# A nanobody against a PPC domain-containing protein

A histidine on one strand of the target, a bacterial PPC domain-containing protein, lies where the starting nanobody's CDR1 and CDR3 loops meet. None of these binders has been made or tested, so all structures and outcomes are predictions.

Target: MRGKMLKQIKVKIGEGEKIMASLERELAAKGIKEAVIVSCVGALRDFELITIHQDSKKIPPEHYKKKFDLKAELMGNGSVAAGSAHLHVVCGLDGGTALAGHLVEGTVTYFAEVTLLAEV

Starting nanobody: QVQLQESGGGLVQPGGSLRLSCAASGDIVSIIAMGWYRQSPGKQRELVATISLRGLTNHVYSVKGRFTISRENAKNAWYLQMNSLKPEDTGVYYCHALLAFYFQSWGQGTQVTVSS

Backbone model:
């Protein structure tokens, strides 16, 4: 009888690839539908985020989606549920500012490495 | 808030087809995954299919090859094409959205009945 084990899985995504689509494709190839994303490090360019409207007084707050023609240092974490990957990220810019939100997509600059815990 | 409205359910003979539609309104931008669930009499609600923001689909084993989830971003809608329907597919079908901050939104359900 095969027991359930948690395994650490690393997915490295190379220059010029779309980070979220590549991650989902690799997880599908590995048969991983449920996981915790414990670490994401790397760099992105031309990325799109879903973030909170500053003026929203609702619970849950209203959101907007915006694309940034910028380069950024990337860090984040999240989950995989039913094969769909979900990352919340901080995109660090030069000059000490950052953009944060739910990552829709972005193009990898140099590399990105995503570390997951999954039952296999 | 996101509101979801299903349509397209009904009565169909075994081997028949139905197409379910889900229309979303409200804070559409907050939707980060879309799906369909079903609940058969006396059972718990179960996943049927999902589609990610990148368009990756996932179907549970019992419907693979027969059901297809799809979306139409311009209309804020997603669909479930159900072919080769079997009596065991009978149940209430719910559209589902996973939202930012992992809140969820559900439709009220649409009845699908597969019977001779």
């Amino acid at each position: 009888m095969r027991g359930k084990m948690l395994k650490q899985i690393k997915v490295k995504i190379g220059e010029g690839e779309k980070i979220m689509a590549s991650l989902e494709r690799e997880l599908a190839a590995k048969g991983i539908k449920e996981a915790v994303i414990v670490s994401c490090v790397g760099a992105l360019r031309d990325f799109e985020l879903i973030t909170i409207h500053q003026d929203s007084k609702k619970i849950p707050p209203e959101h907007y989606k915006k694309k940034f023609d910028l380069k950024a240092e990337l860090m984040g974490n999240g989950s995989v549920a039913a094969g769909s990957a979900h990352l919340h990220v901080v995109c660090g810019l030069d000059g000490g500012t950052a953009l944060a939100g739910h990552l829709v997509e972005g193009t990898v600059t140099y590399f990105a490495e995503v570390t997951l815990l999954a039952e296999v | 808030q996101v509101q979801l409205q299903e349509s397209g359910g009904g009565l169909v003979q075994p081997g028949g087809s139905l197409r379910l539609s889900c229309a979303a309104s409200g804070d559409i931008v907050s939707i980060i995954a879309m799906g369909w669930y079903r609940q058969s009499p006396g059972k718990q609600r179960e996943l049927v299919a999902t589609i990610s923001l990148r368009g990756l689909t996932n179907h549970v084993y019992s419907v693979k090859g027969r059901f297809t989830i799809s979306r139409e971003n311009a209309k804020n809608a997603w669909y479930l094409q159900m072919n080769s329907l079997k009596p065991e597919d009978t149940g209430v079908y719910y559209c589902h959205a996973l939202l930012a901050f992992y809140f969820q939104s559900w439709g009220q359900g649409t009845q699908v009945t597969v019977s001779s």

Numbering is sequential along each chain, with no antibody scheme. Substitutions are always in the binder and are made on the baseline, the best design so far.

## Variant 1

Problem: Binder D27 hydrogen-bonds to target H63, which binder A100 also touches. Target E24 takes a hydrogen bond from binder S52 and a salt bridge from R54. With D27K, S52Y, R54F and A100Y, is binding predicted to be tighter than the baseline's?

Solution: No, far less tight, and no reliable pose emerges. Losing polar partners for both target residues is a plausible cause.

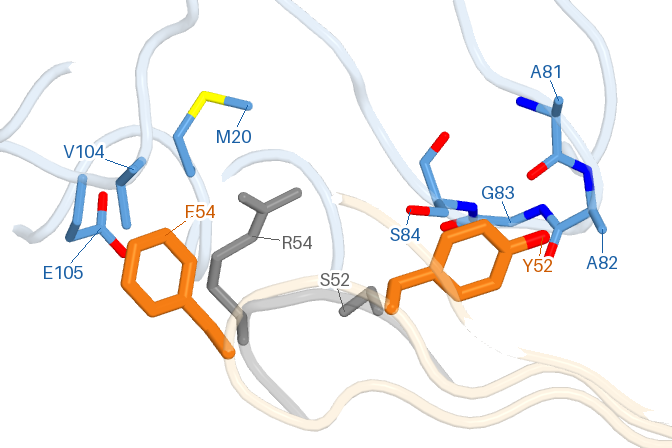
R54F and S52Y overlaid on the earlier pose (old side chains gray, new orange), with target M20, S84 and V104 in blue. Only one of the repeated predictions is pictured each time, with dashes for its possible hydrogen bonds; a bond that most other predictions lack is treated as absent in the text.

## Variant 2

Problem: In CDR2, binder S52 and R54 both engage target E24, and the arginine also hydrogen-bonds to the target backbone at A85 and V104. Does predicted binding survive S52I and R54W intact?

Solution: No, it weakens sharply, and the nanobody cannot be placed with confidence. These largely hydrophobic side chains probably leave the glutamate poorly partnered.

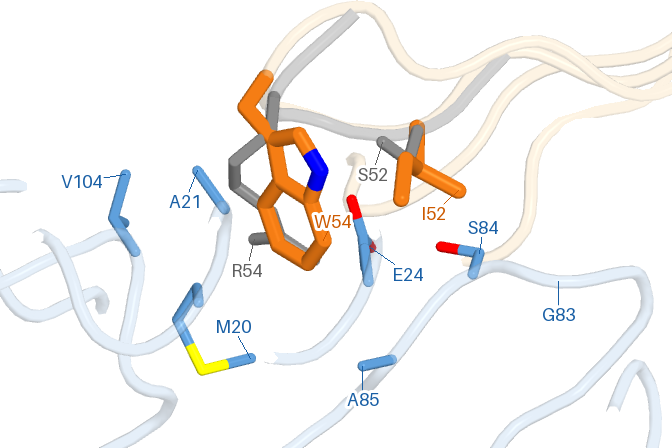
R54W and S52I overlaid on the earlier pose, near target E24, A85 and V104.

## Variant 3

Problem: Binder D27 and V29 meet target H63, binder R54 pairs with target E24, and binder L98 rests on target H86. Is a variant with D27G, V29T, R54G and L98V expected to bind worse than the baseline?

Solution: Yes, far worse, with no dependable pose. Glycine removes the charged groups and may also loosen both loops.

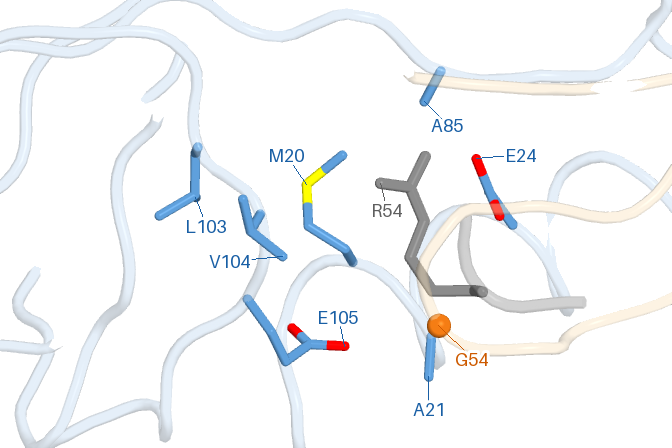
R54G near target M20, E24 and V104.

## Variant 4

Problem: Binder S30 in CDR1 touches target H63, and binder N58 in CDR2 hydrogen-bonds to target K33. Is predicted binding lower or higher after S30V and N58R?

Solution: Much lower, and the pose is too uncertain to show contacts. Arginine may repel the target lysine, or valine may crowd the histidine.

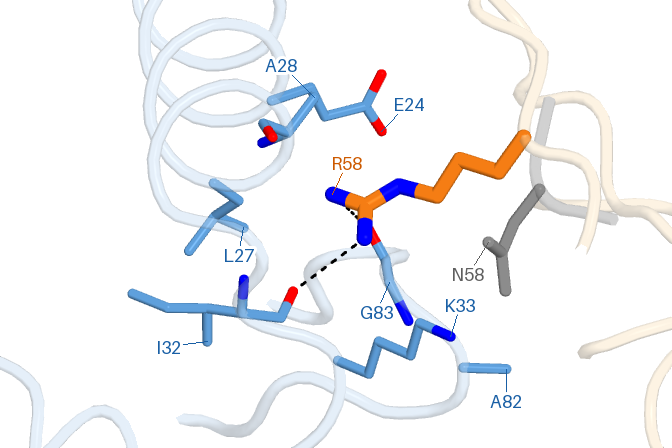
N58R near target E24, K33 and A82.

## Variant 5

Problem: Binder N58 bonds to and lies against target K33, while binder L98 in CDR3 leans on target H86. Is modelled complex formation favoured or disfavoured by N58L and L98Q?

Solution: Favoured, and both substitutions enter the baseline. Binder L58 gives up the hydrogen bond but stays against the lysine, whose hydrocarbon stem suits leucine. Binder Q98 keeps the histidine contact and adds hydrogen bonds to target H86 and the A81 backbone. These may explain the gain, though neither substitution is tried alone.

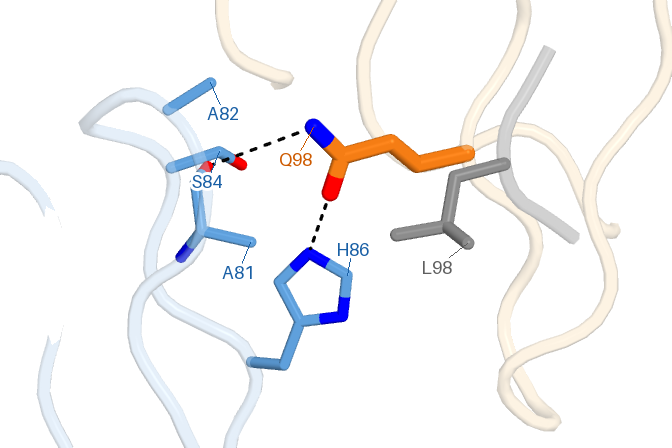
L98Q near target A81, S84 and H86.

## Variant 6

Problem: Binder S52 hydrogen-bonds to target E24, and binder Q98 to target A81 and H86. Suppose S52A and Q98K were introduced. What would happen to binding?

Solution: It is predicted to weaken greatly, leaving no trustworthy pose. Alanine lacks serine's hydroxyl, and lysine cannot accept a hydrogen bond as glutamine can, so either could be responsible.

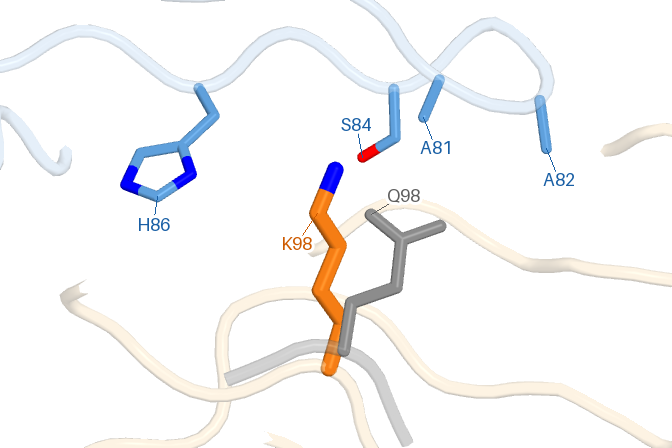
Q98K near target A81, S84 and H86.

## Variant 7

Problem: Binder D27 bonds to target H63, and binder V29 nestles among target I50, H63, Y64 and K65. Binder L56 and Q98 meet target E24 and H86, respectively. Is the D27N, V29M, L56F and Q98T variant predicted to bind more tightly than the baseline?

Solution: No, less tightly. The asparagine bonds to the target backbone at P61 and H63 but no longer to the histidine ring. The methionine keeps only target Y64 and K65, and the threonine makes no lasting contact. These losses seem to outweigh the phenylalanine's wider reach across target A21, E24 and R25.

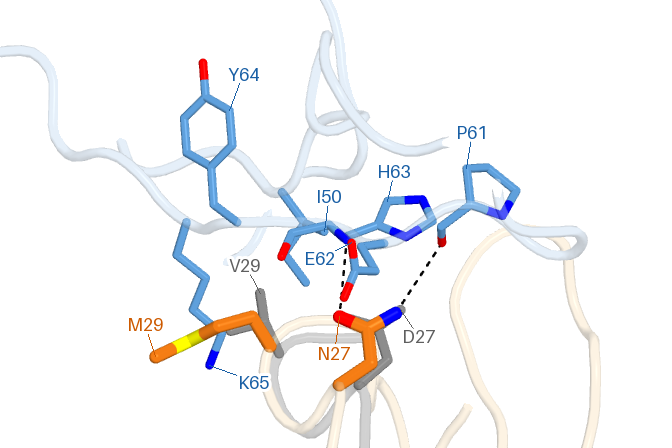
V29M and D27N near target I50, P61, H63 and Y64.

## Variant 8

Problem: Binder V29 contacts target I50 and H63 through K65, and binder S30 touches target H63. Does computed binding come through V29I and S30G intact?

Solution: No, it weakens. The isoleucine loses target I50 and K65, and the glycine only grazes the histidine. Binder Q98 also loses its bond to target A81, suggesting a shift that spreads beyond CDR1.

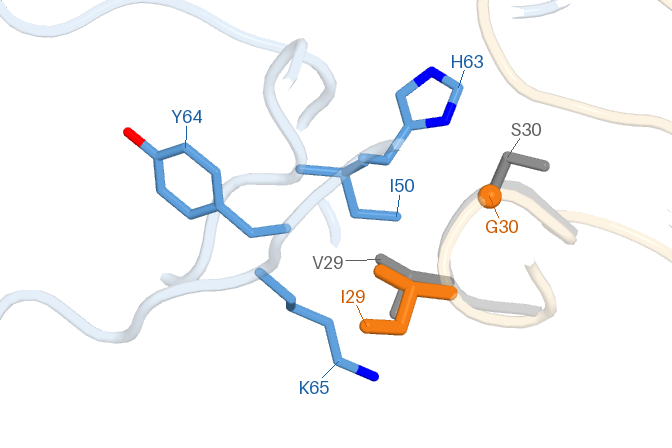
V29I and S30G near target I50, H63, Y64 and K65.

## Variant 9

Problem: In CDR1, binder S30 meets target H63, and binder I32 lies against target H86 and H102. Do S30Y and I32V make a worse predicted binder than the baseline?

Solution: Yes, it is worse. The valine keeps both histidine contacts and the tyrosine hydrogen-bonds to target H63, but binder D27 loses its own bonds to that residue. The large ring may displace a more useful neighbour.

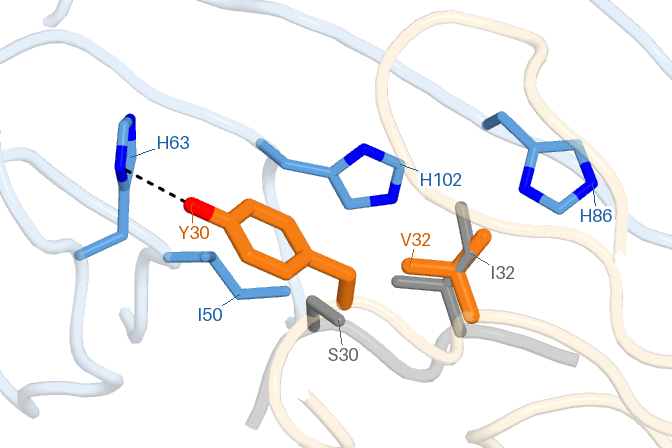
I32V and S30Y near target H63, H86 and H102.

## Variant 10

Problem: Binder I32 touches target H86 and H102, while binder S52 offers its hydroxyl to target E24. Is modelled binding lower or higher after I32T and S52F?

Solution: Far lower, with no convincing pose. Phenylalanine cannot replace the hydrogen bond and may not fit, though the threonine could contribute too.

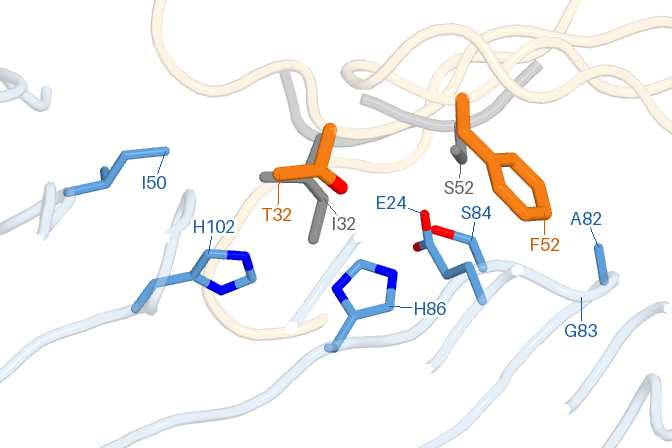
S52F and I32T near target E24, S84, H86 and H102.

## Variant 11

Problem: Binder R54 links target E24 with the A85 and V104 backbone. In CDR3, binder F101 sits against target I52, H63 and H88. Are R54Y and F101Y predicted to favour or disfavour complex formation?

Solution: They strongly disfavour it. Binder Y54 still bonds to target V104, but the salt bridge and the bond to target A85 disappear. Binder Y101 trades contact with target I52 for a backbone bond to target I50. The missing charge is a likely cause, consistent with every other replacement of this arginine.

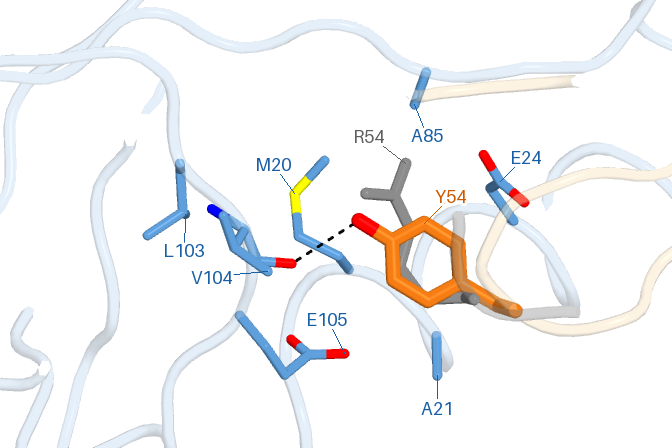
R54Y near target E24, A85 and V104.

## Variant 12

Problem: Binder D27 bonds to the backbone and ring of target H63, and binder F101 touches target I52, H63 and H88. Suppose D27F and F101I were introduced. How would binding respond?

Solution: It is expected to weaken greatly. Binder F27 retains only target E62, binder I101 retains only target I52, and binder Q98 loses its hydrogen bonds. Both substituted positions let go of the histidines, which probably prefer the original carboxylate and aromatic ring.

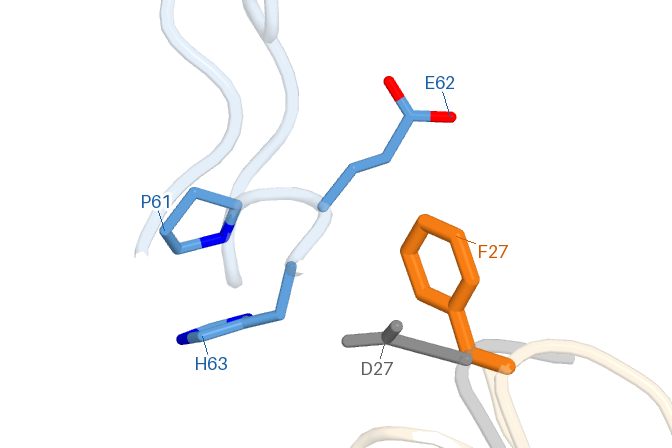
D27F near target P61, E62 and H63.

## Variant 13

Problem: Binder D27 hydrogen-bonds to target H63, as binder S52 does to target E24. Is the D27Y and S52T variant modelled to bind more tightly than the baseline?

Solution: No, less tightly. The threonine preserves the bond to the glutamate and adds contact with target S84. The tyrosine bonds to the histidine's backbone but not its ring, and binder V29 loses target Y64. The cost may therefore lie in CDR1.

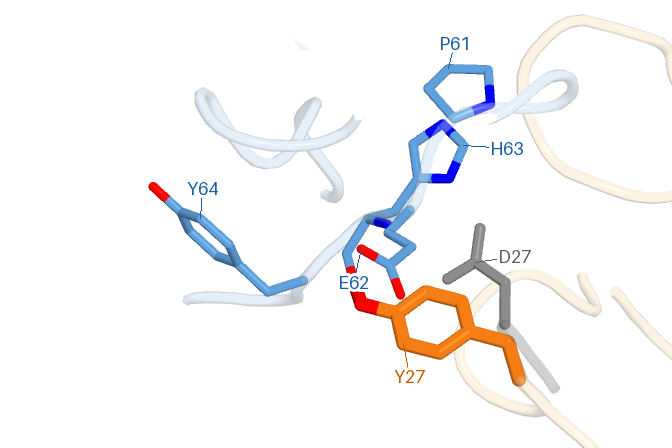
D27Y near target E62, H63 and Y64.

## Variant 14

Problem: Binder S30 touches target H63, and binder Q98 bonds to target A81 and H86. Binder A33 only brushes target S84, as binder Y102 does target G78, S79 and H86. Does predicted binding survive S30Q, A33T, Q98F and Y102T intact?

Solution: No, it weakens severely. Binder Q30 and T102 make much the same contacts as before, and T33 gains a hydrogen bond to target S84. The phenylalanine spreads over target A81, A82, S84 and H86 without hydrogen bonding. Binder T50 and R54 lose their bonds to target A82 and A85, so added bulk may disturb this polar network.

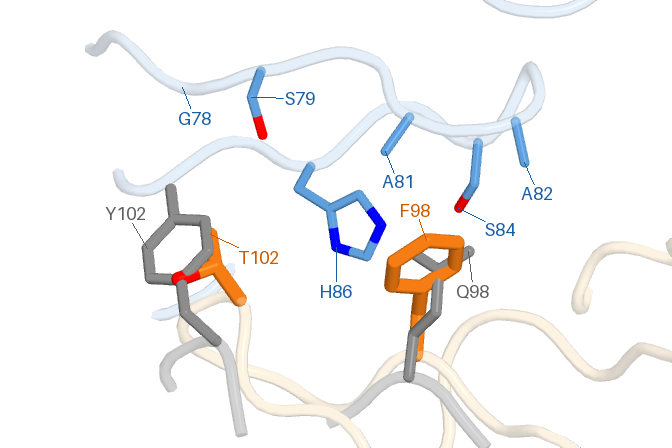
Q98F and Y102T near target S79, A81, S84 and H86.

## Variant 15

Problem: Binder I32 lies against target H86 and H102. Binder L53 and L56 touch target V104 and E24, respectively, and binder Y102 skims the target around S79. With I32N, L53V, L56V and Y102M, is the variant predicted to bind worse than the baseline?

Solution: No, it is better, and all four substitutions enter the baseline. Binder N32 stays against both histidines and now hydrogen-bonds to them and to the target backbone at A85. Binder V56 meets the target helix at A21, E24 and R25, while binder V53 and M102 make only glancing contact. An amide matched to polar rings is a plausible source of the gain, although its effect is not isolated.

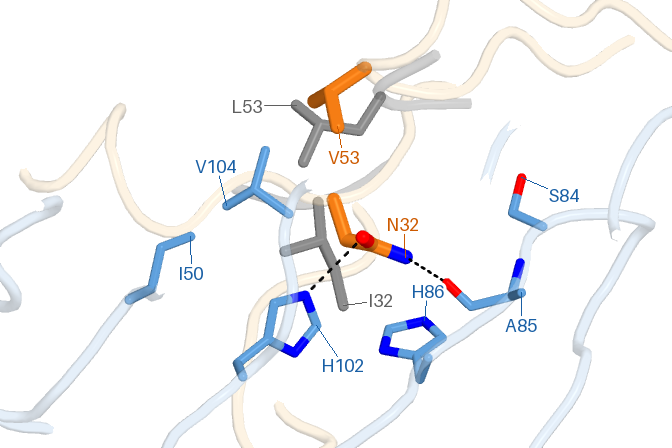
I32N and L53V near target A85, H86, H102 and V104.

## Variant 16

Problem: Binder V29 now touches target H63 and K65, and binder S30 still meets that histidine. Is predicted binding lower or higher after V29I and S30G on this baseline?

Solution: Neither; it is essentially the same, and the baseline stays. The isoleucine keeps valine's contacts, and the glycine brushes target I50 and H63. The same pair is harmful in variant 8, perhaps because valine there has a contact with target I50 to lose.

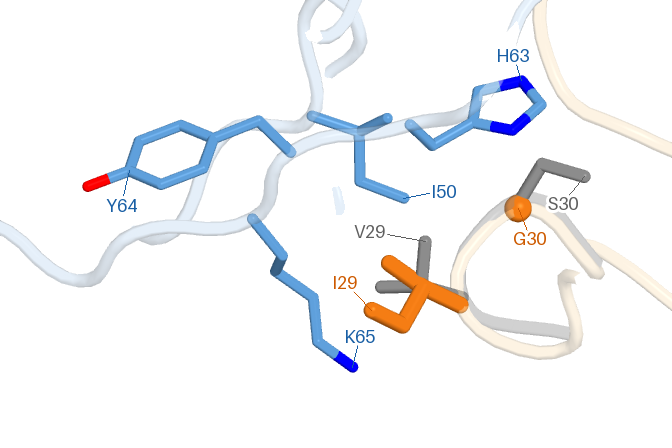
V29I and S30G beside target I50, H63, Y64 and K65.

## What this target wants

The best design is variant 15, which carries I32N, L53V, L56V, N58L, L98Q and Y102M. It is predicted to bind far better than the start, with moderate confidence in the modelled interface.

Final nanobody: QVQLQESGGGLVQPGGSLRLSCAASGDIVSINAMGWYRQSPGKQRELVATISVRGVTLHVYSVKGRFTISRENAKNAWYLQMNSLKPEDTGVYYCHAQLAFMFQSWGQGTQVTVSS

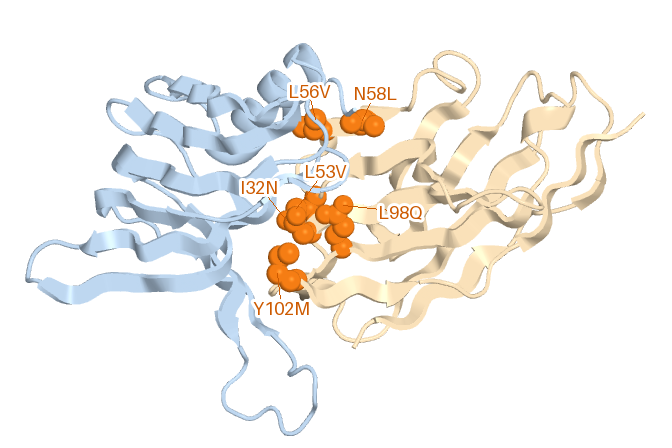
The final complex, with the target pale blue, the binder pale orange and side chains that differ from the start as orange spheres.

Every variant combines substitutions, so preferences at single positions are inferences. The predictions favour hydrogen-bonding partners for the target's histidines: binder D27 for target H63, binder N32 for target H86 and H102, and binder Q98 for target H86. Each also reaches the target backbone. At target E24, they favour arginine at binder position 54 beside a small hydroxyl side chain at 52.

Around these polar anchors, the predictions favour modest hydrophobic residues at binder positions 29, 56 and 58, a small residue at 30 and phenylalanine at 101. They disfavour replacing binder D27 or R54, adding bulk at 30 or 52, and giving up the amide at 98. A positive charge beside target K33 may also be best avoided.